Interviewer: The target is a bacterial chorismate mutase: MTNSDPKTMLSHYRQSIDNLDAALINILAERFRCTERVGFLKARYGLAPRDEERERLQLERVRGIAANAGLDEDFAQDFLSLLLREVVKNHAAIAHDYNGDKAAAS

The starting minibinder is: SLLERLKEKGENEIETGKSYHMPVFMAAEEVYDEIKASGGEGSEEMEEEFMEILDALLDAIDNKDREAYLAAVEELEALQ

The two are predicted to dock like this:
């Protein structure tokens, strides 16, 4: 049976990983769409771009989720930290564009 | 007109597939601000309705759904 050779077995795992990568990217895209809308809301109402205390709690929460899922907690925290840094940059850009457009629309 | 600009911005973002929706957000806000100026000051309830309509506009763009986009523009225009 050719299905038991190493190349065939590796191919099945690689296909699963490719499918999981696609799902992960789509979840991230949806997350960034959601945080973009948060950015618009904050810019419209003049709210602070990001609360450091809120971010700390988010990182703590994701460690708990990782523990329950059997994922390394430090890795999960580092991963979310990467996303939060990108979100903060996006929120700053949104706020800058919003305030610039409002000033120009006098 | 501001309404025509809002329709145009949505068409452009659907056509280009860009993931940054600031032009639609600003155009929708301009329409909403004009409606508030015409009909008096907005309420918290009206603000909540505007934010729901904004979500519908952006969802329509993300789904490339021109019909849903135009429906949301009509909802915005119907705010009094």
């Amino acid at each position: 049976m050719t299905n038991s050779d190493p190349k065939t077995m590796l191919s099945h795992y690689r296909q699963s990983i490719d499918n999981l990568d696609a799902a992960l990217i789509n979840i991230l895209a949806e997350r960034f769409r959601c945080t973009e809308r948060v950015g618009f809301l904050k810019a419209r109402y003049g709210l602070a771009p990001r609360d450091e205390e809120r971010e700390r709690l988010q990182l703590e929460r994701v460690r708990g989720i990782a523990a329950n899922a059997g994922l390394d907690e430090d890795f999960a925290q580092d991963f979310l930290s990467l996303l939060l840094r990108e979100v903060v940059k996006n929120h700053a850009a949104i706020a800058h564009d919003y305030n610039g457009d409002k000033a120009a629309a006098s | 007109s501001l309404l025509e600009r809002l329709k145009e911005k949505g068409e452009n973002e659907i056509e280009t597939g860009k993931s940054y929706h600031m032009p639609v957000f600003m155009a929708a806000e301009e329409v909403y601000d004009e409606i508030k100026a015409s009909g008096g000051e907005g309420s918290e309830e009206m603000e909540e309705e505007f934010m729901e309509i904004l979500d519908a506009l952006l969802d329509a763009i993300d789904n490339k759904d021109r019909e849903a986009y135009l429906a949301a523009v009509e909802e915005l225009e119907a705010l009094q």

Designer: Every structure and binding outcome here is a computed prediction, with no measurement behind it.

Interviewer: For the binder's F50I variant, in which direction does binding change, if at all?

Designer: Predicted binding deteriorates sharply. F50, on the binder's third helix, rests against target R44, and with isoleucine the complex cannot be modelled reliably. The ring may support the interface or the binder's own fold. The starting design stays the parent, the best design so far, on which the next variant is built.

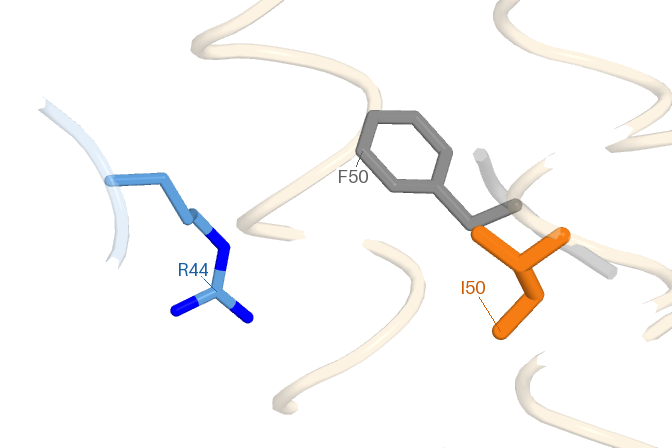
F50I beside target R44, with the old side chain gray, the new one orange and target residues blue. Dashes in these pictures mark polar contacts in a single prediction; the discussion ignores those that don't recur across predictions.

Interviewer: Would you expect H21L to loosen the binder's hold?

Designer: Yes, the modelled hold loosens. H21, in a binder loop, touches target E36 and F40 and makes a backbone hydrogen bond to E36. Leucine could in principle keep that bond, but the variant's placement is uncertain, so the cause is unclear.

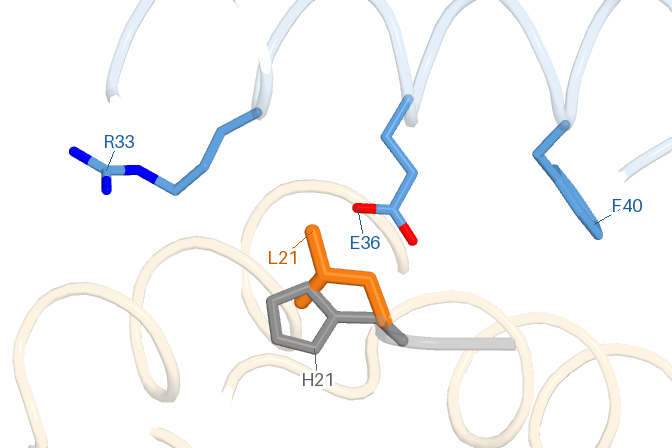
H21L with target R33, E36 and F40.

Interviewer: D59E would impair recognition of the target. True?

Designer: True, in the prediction. D59, on the third helix, forms a salt bridge with target R37. Glutamate finds no lasting partner, and binder M51 loses touch with target L41. The charge is the same, so the extra length probably misplaces it.

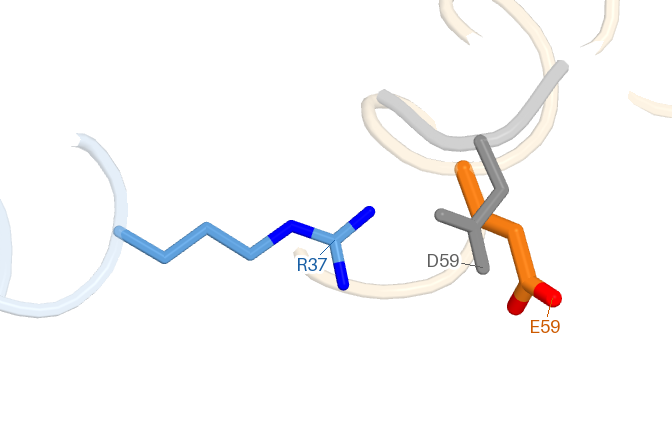
D59E with target R37.

Interviewer: How does binding shift, if at all, with M22V?

Designer: Computed binding shifts downward. M22, on the binder's second helix, reaches target F40, I94, D97 and Y98. Valine meets only I94 and seems too short to span this patch.

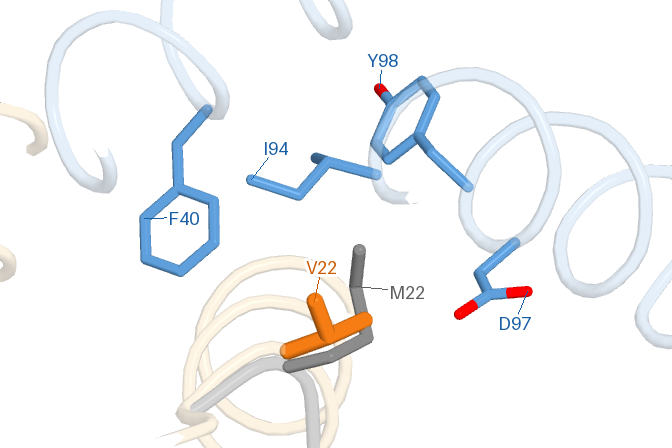
M22V with target F40, I94, D97 and Y98.

Interviewer: Which way does binding go with M26E?

Designer: It is predicted to deteriorate greatly. M26, on the second helix, lies against target Y98, D101 and K102. The variant has no dependable bound structure, though a carboxylate would plausibly be a poor neighbour for Y98's ring and the acidic D101.

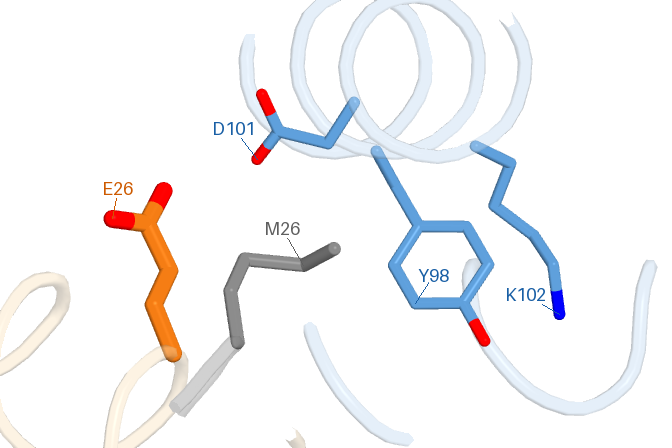
M26E with target Y98, D101 and K102.

Interviewer: Would M22K loosen the hold?

Designer: Yes, it is expected to loosen. Lysine is long like methionine, but it would bring a charge to a position that touches target F40, I94 and Y98. Burying that charge may cost more than pairing with target D97 could repay, although the model is too uncertain to show the new contacts.

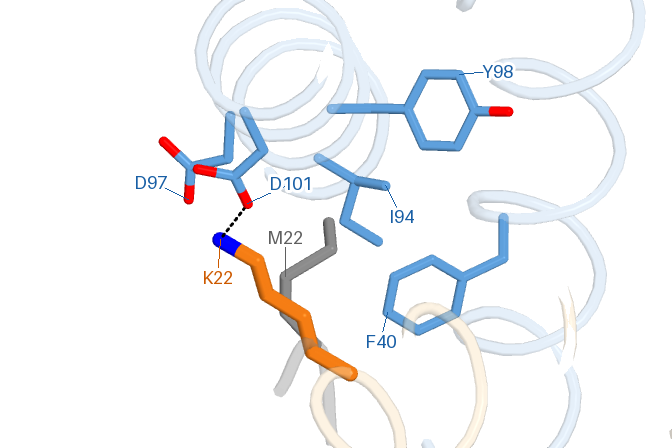
M22K with target F40, I94, D97, Y98 and D101.

Interviewer: Is it true that M51F would impair recognition?

Designer: Not true; predicted recognition improves. M51, on the third helix, touches only target L41, whereas phenylalanine also reaches R44 and Y45. A broad nonpolar ring probably covers this surface better. Meanwhile binder D33 gains a salt bridge with R44, and binder F50 loses contact with that arginine. This variant becomes the parent.

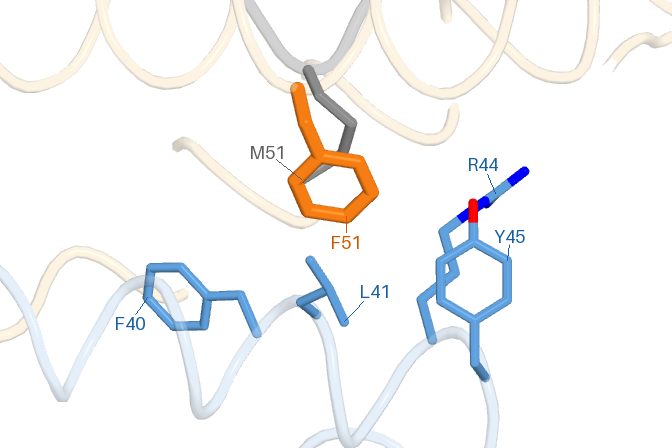
M51F with target F40, L41, R44 and Y45.

Interviewer: Can you tell me how binding shifts with M26N?

Designer: It shifts far downward in the prediction. In this parent, M26 leans on target Y98. Asparagine trades that for a hydrogen bond to target D101, and binder Y20 loses contact with target I94. The polar bond apparently cannot replace the nonpolar contacts.

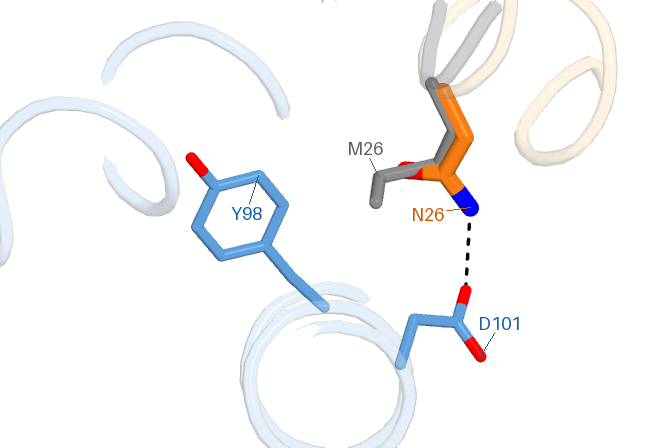
M26N with target Y98 and D101.

Interviewer: And what is the direction for M26A?

Designer: Computed binding deteriorates steeply. Alanine touches target D101 instead of Y98, and binder M22 parts from target I94. Together with glutamate and asparagine, this suggests that the position needs both reach and nonpolar character.

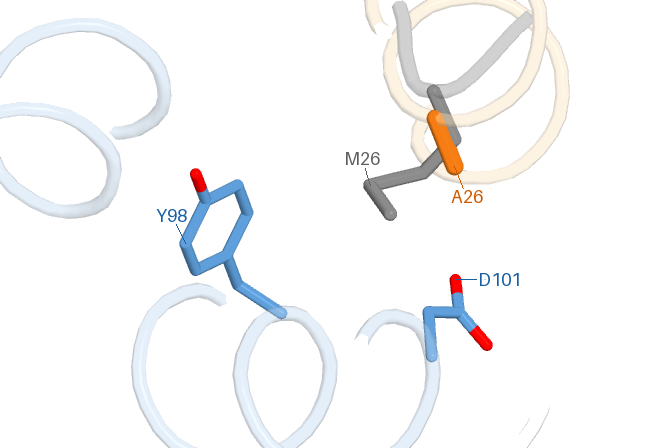
M26A with target Y98 and D101.

Interviewer: Would you expect Y20H to loosen the hold?

Designer: No, the predicted hold is about the same. Y20, in the binder loop, touches target I94 and hydrogen-bonds to D97, while histidine has no consistent contact. Binder M22 also loses I94, and binder D62 fits less closely against target R33. Possibly in compensation, binder F51 gains target F40, while binder H21 swaps its backbone bond to target E36 for another hydrogen bond to it. The parent keeps Y20.

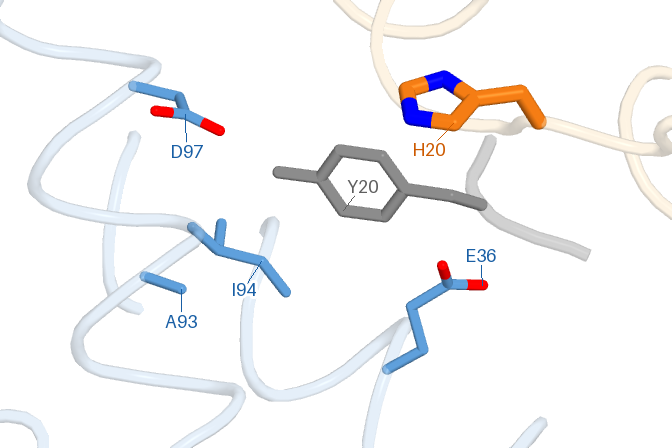
Y20H with target E36, A93, I94 and D97.

Interviewer: Y32F would impair recognition. True or not?

Designer: Not true; modelled recognition improves. Either ring at this second-helix position lies against target R44. With the hydroxyl gone, binder E47 settles against target Y45 and binder F51 reaches target F40, so the benefit may come from a better fit nearby. The new parent carries Y32F and M51F.

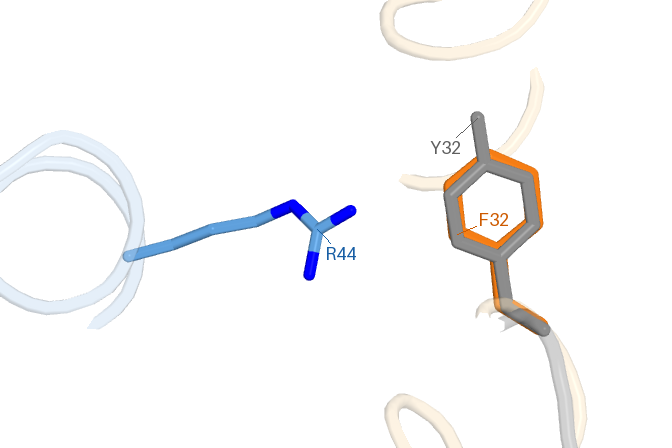
Y32F with target R44.

Interviewer: Does binding shift with E47I?

Designer: Predicted binding drops a long way. E47, on the third helix, makes a salt bridge with target R44 and both touches and hydrogen-bonds to Y45. Isoleucine can supply neither polar interaction, a likely explanation, although the variant yields no trustworthy arrangement to inspect.

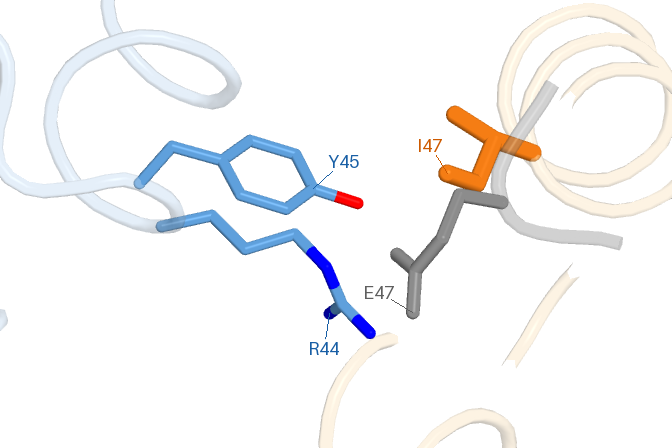
E47I with target R44 and Y45.

Interviewer: For E29F, what is the direction of any change?

Designer: Modelled binding deteriorates severely. E29, on the second helix, forms salt bridges with target R44 and K102 and a hydrogen bond to Y98. Phenylalanine only rests against target L41 and R44. Binder F25 also moves from Y98 to those residues, and binder H21 loses target E36. The glutamate's polar network seems to keep the helix aligned.

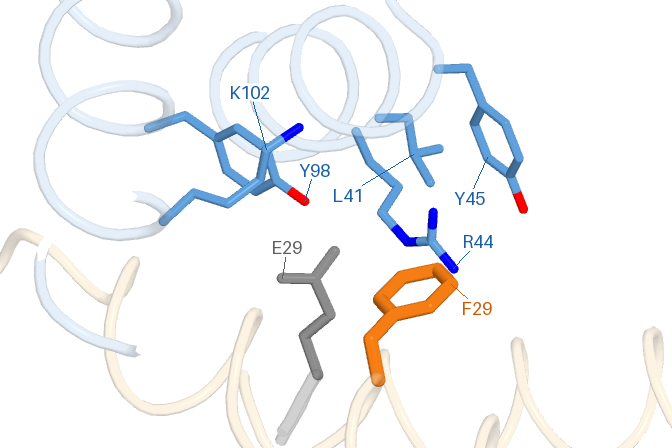
E29F with target L41, R44, Y45, Y98 and K102.

Interviewer: Would D33T weaken the grip?

Designer: Yes, the computed grip weakens. D33, a helical turn along from E29, also pairs with target R44 and K102. Threonine, being neutral, cannot form salt bridges and keeps no stable contact, which likely accounts for the decline. Binder E29 also loses its hydrogen bond to target Y98, and binder F51 leaves target F40.

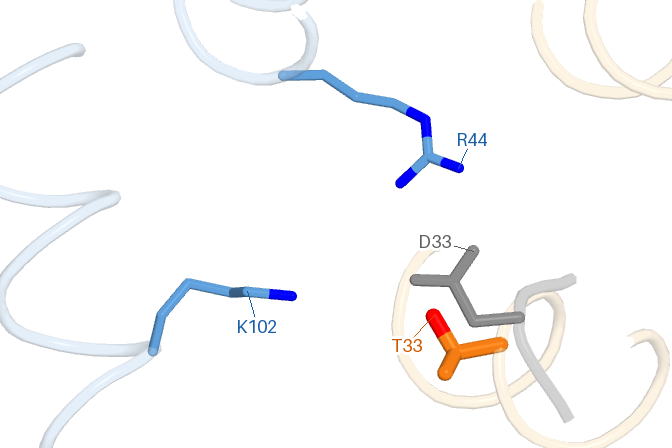
D33T with target R44 and K102.

Interviewer: Suppose I say L58D impairs recognition. Is that true?

Designer: True, and the predicted loss is large. L58, on the third helix, sits against target R37 and F40. Aspartate gains a salt bridge with R37 but gives up F40. Binder F25 and E29 pick up new contacts while H21 and M22 shed some, so the interface appears to rearrange when F40 loses this nonpolar cover.

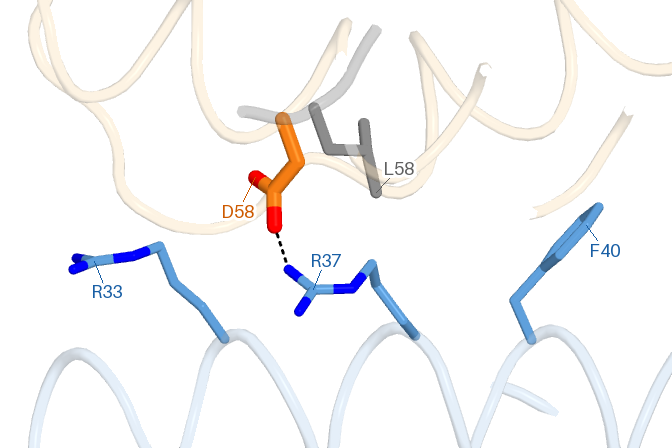
L58D with target R33, R37 and F40.

Interviewer: What shift, if any, comes with F51K?

Designer: Expected binding falls sharply. The parent's F51 spans target F40, L41, R44 and Y45, and lysine retains only L41. It lacks the ring's flat surface, and its positive charge may be unwelcome near R44.

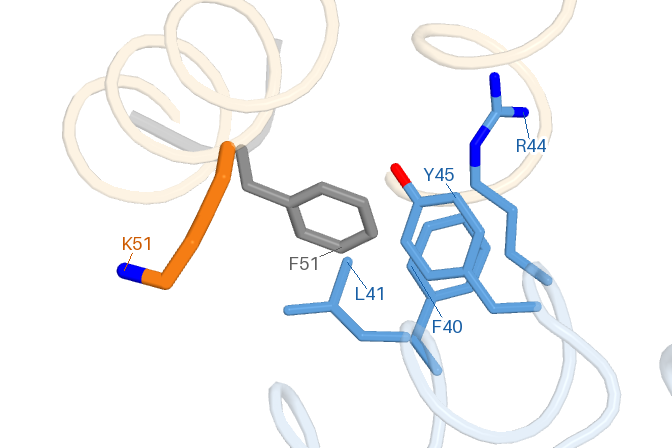
F51K with target F40, L41, R44 and Y45.

Interviewer: In which direction does F51Y take binding?

Designer: Far downward, by the prediction. Tyrosine hydrogen-bonds to the backbone of target R37 and L41 and still touches L41, but loses F40, R44 and Y45. Binder E47 also stops pressing against Y45. Satisfying the hydroxyl may pull the ring away from the surface that phenylalanine covers.

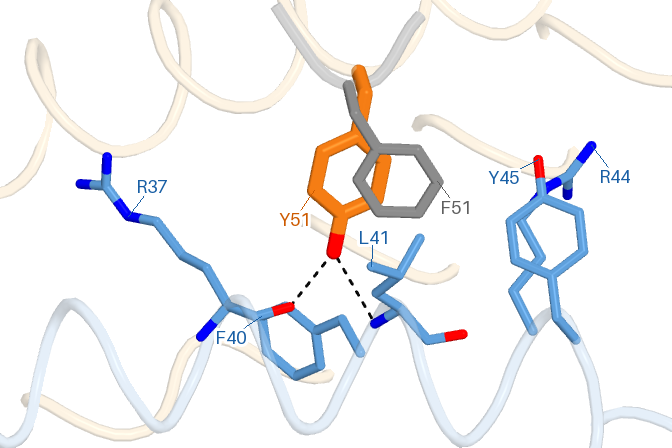
F51Y with target R37, F40, L41, R44 and Y45.

Interviewer: Do you expect E47L to loosen the hold?

Designer: Yes, the predicted hold loosens greatly. As with isoleucine, the binder cannot be placed with any certainty. Both substitutions remove the carboxylate that engages target R44 and Y45, which points to the lost polar chemistry more than to side-chain branching.

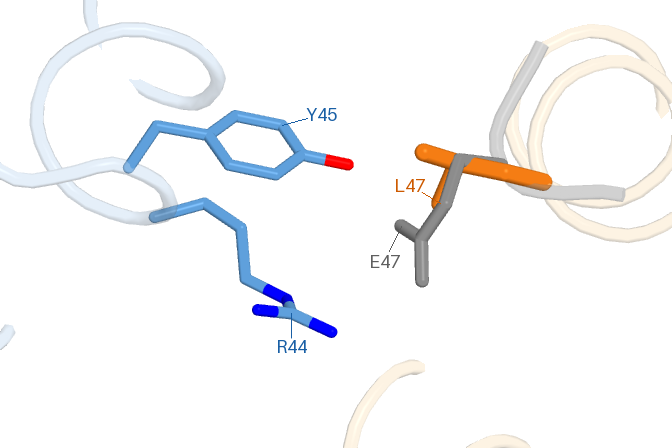
E47L with target R44 and Y45.

Interviewer: M22Y would impair recognition. True?

Designer: Not true; recognition is predicted to improve. Tyrosine keeps methionine's contacts with target F40, D97 and Y98 and extends to D101. It hydrogen-bonds to D101 and to the backbone of D97 and Y98. A large, uncharged side chain with a polar tip seems to suit this mixed patch, even though binder H21 eases away from target E36 and binder F51 loses F40. M22Y is kept.

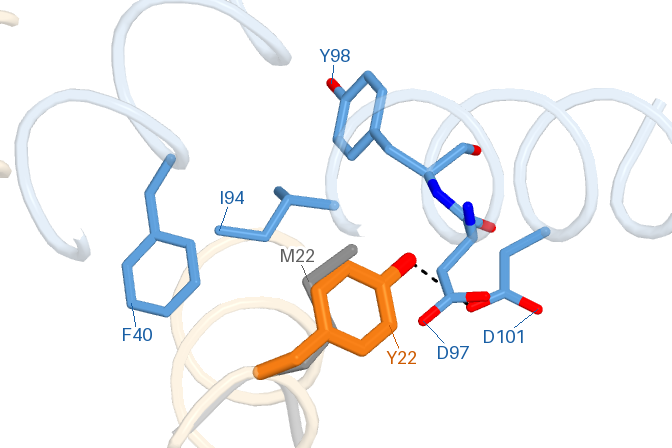
M22Y with target F40, I94, D97, Y98 and D101.

Interviewer: Which design is best overall?

Designer: The one combining M22Y, Y32F and M51F. Its predicted binding is far better than the starting design's, and its interface is modelled with confidence. Its sequence is: SLLERLKEKGENEIETGKSYHYPVFMAAEEVFDEIKASGGEGSEEMEEEFFEILDALLDAIDNKDREAYLAAVEELEALQ

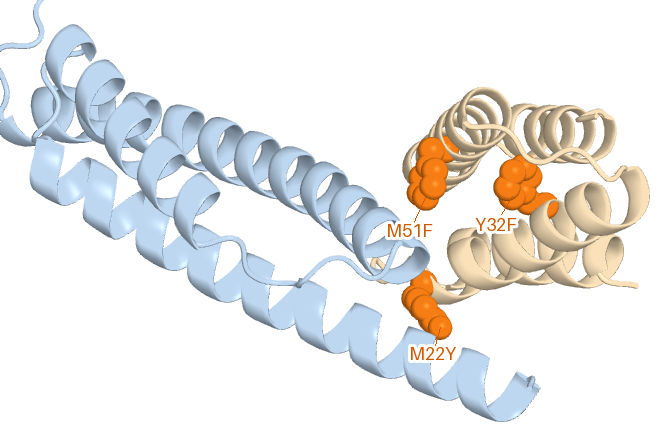
The final complex, with the target pale blue, the binder pale orange and the side chains changed by M22Y, Y32F and M51F as orange spheres.

Interviewer: What does this target want from a binder?

Designer: The predictions favor nonpolar cover for target F40, L41, Y45 and Y98, together with acidic partners for the target's basic residues. On the binder, the cover comes from phenylalanine at 51, leucine at 58, methionine at 26 and tyrosine at 22, which adds hydrogen bonds. Phenylalanine is preferred to tyrosine at 32, beside target R44. Binder E29 and D33 pair with target R44 and K102, binder E47 engages target R44 and Y45, and binder D59 meets target R37. The binder's H21 and F50 are worth keeping, while position 20 tolerates histidine.

The predictions disfavor removing the charge at 29, 33 or 47, lengthening the acid at 59, shortening the side chains at 22 or 26, and putting charges at 22, 26, 51 or 58. They also argue against gaining a polar bond at the expense of nonpolar contact: tyrosine is favored at 22, where it keeps the existing contacts, and disfavored at 51, where it gives most of them up.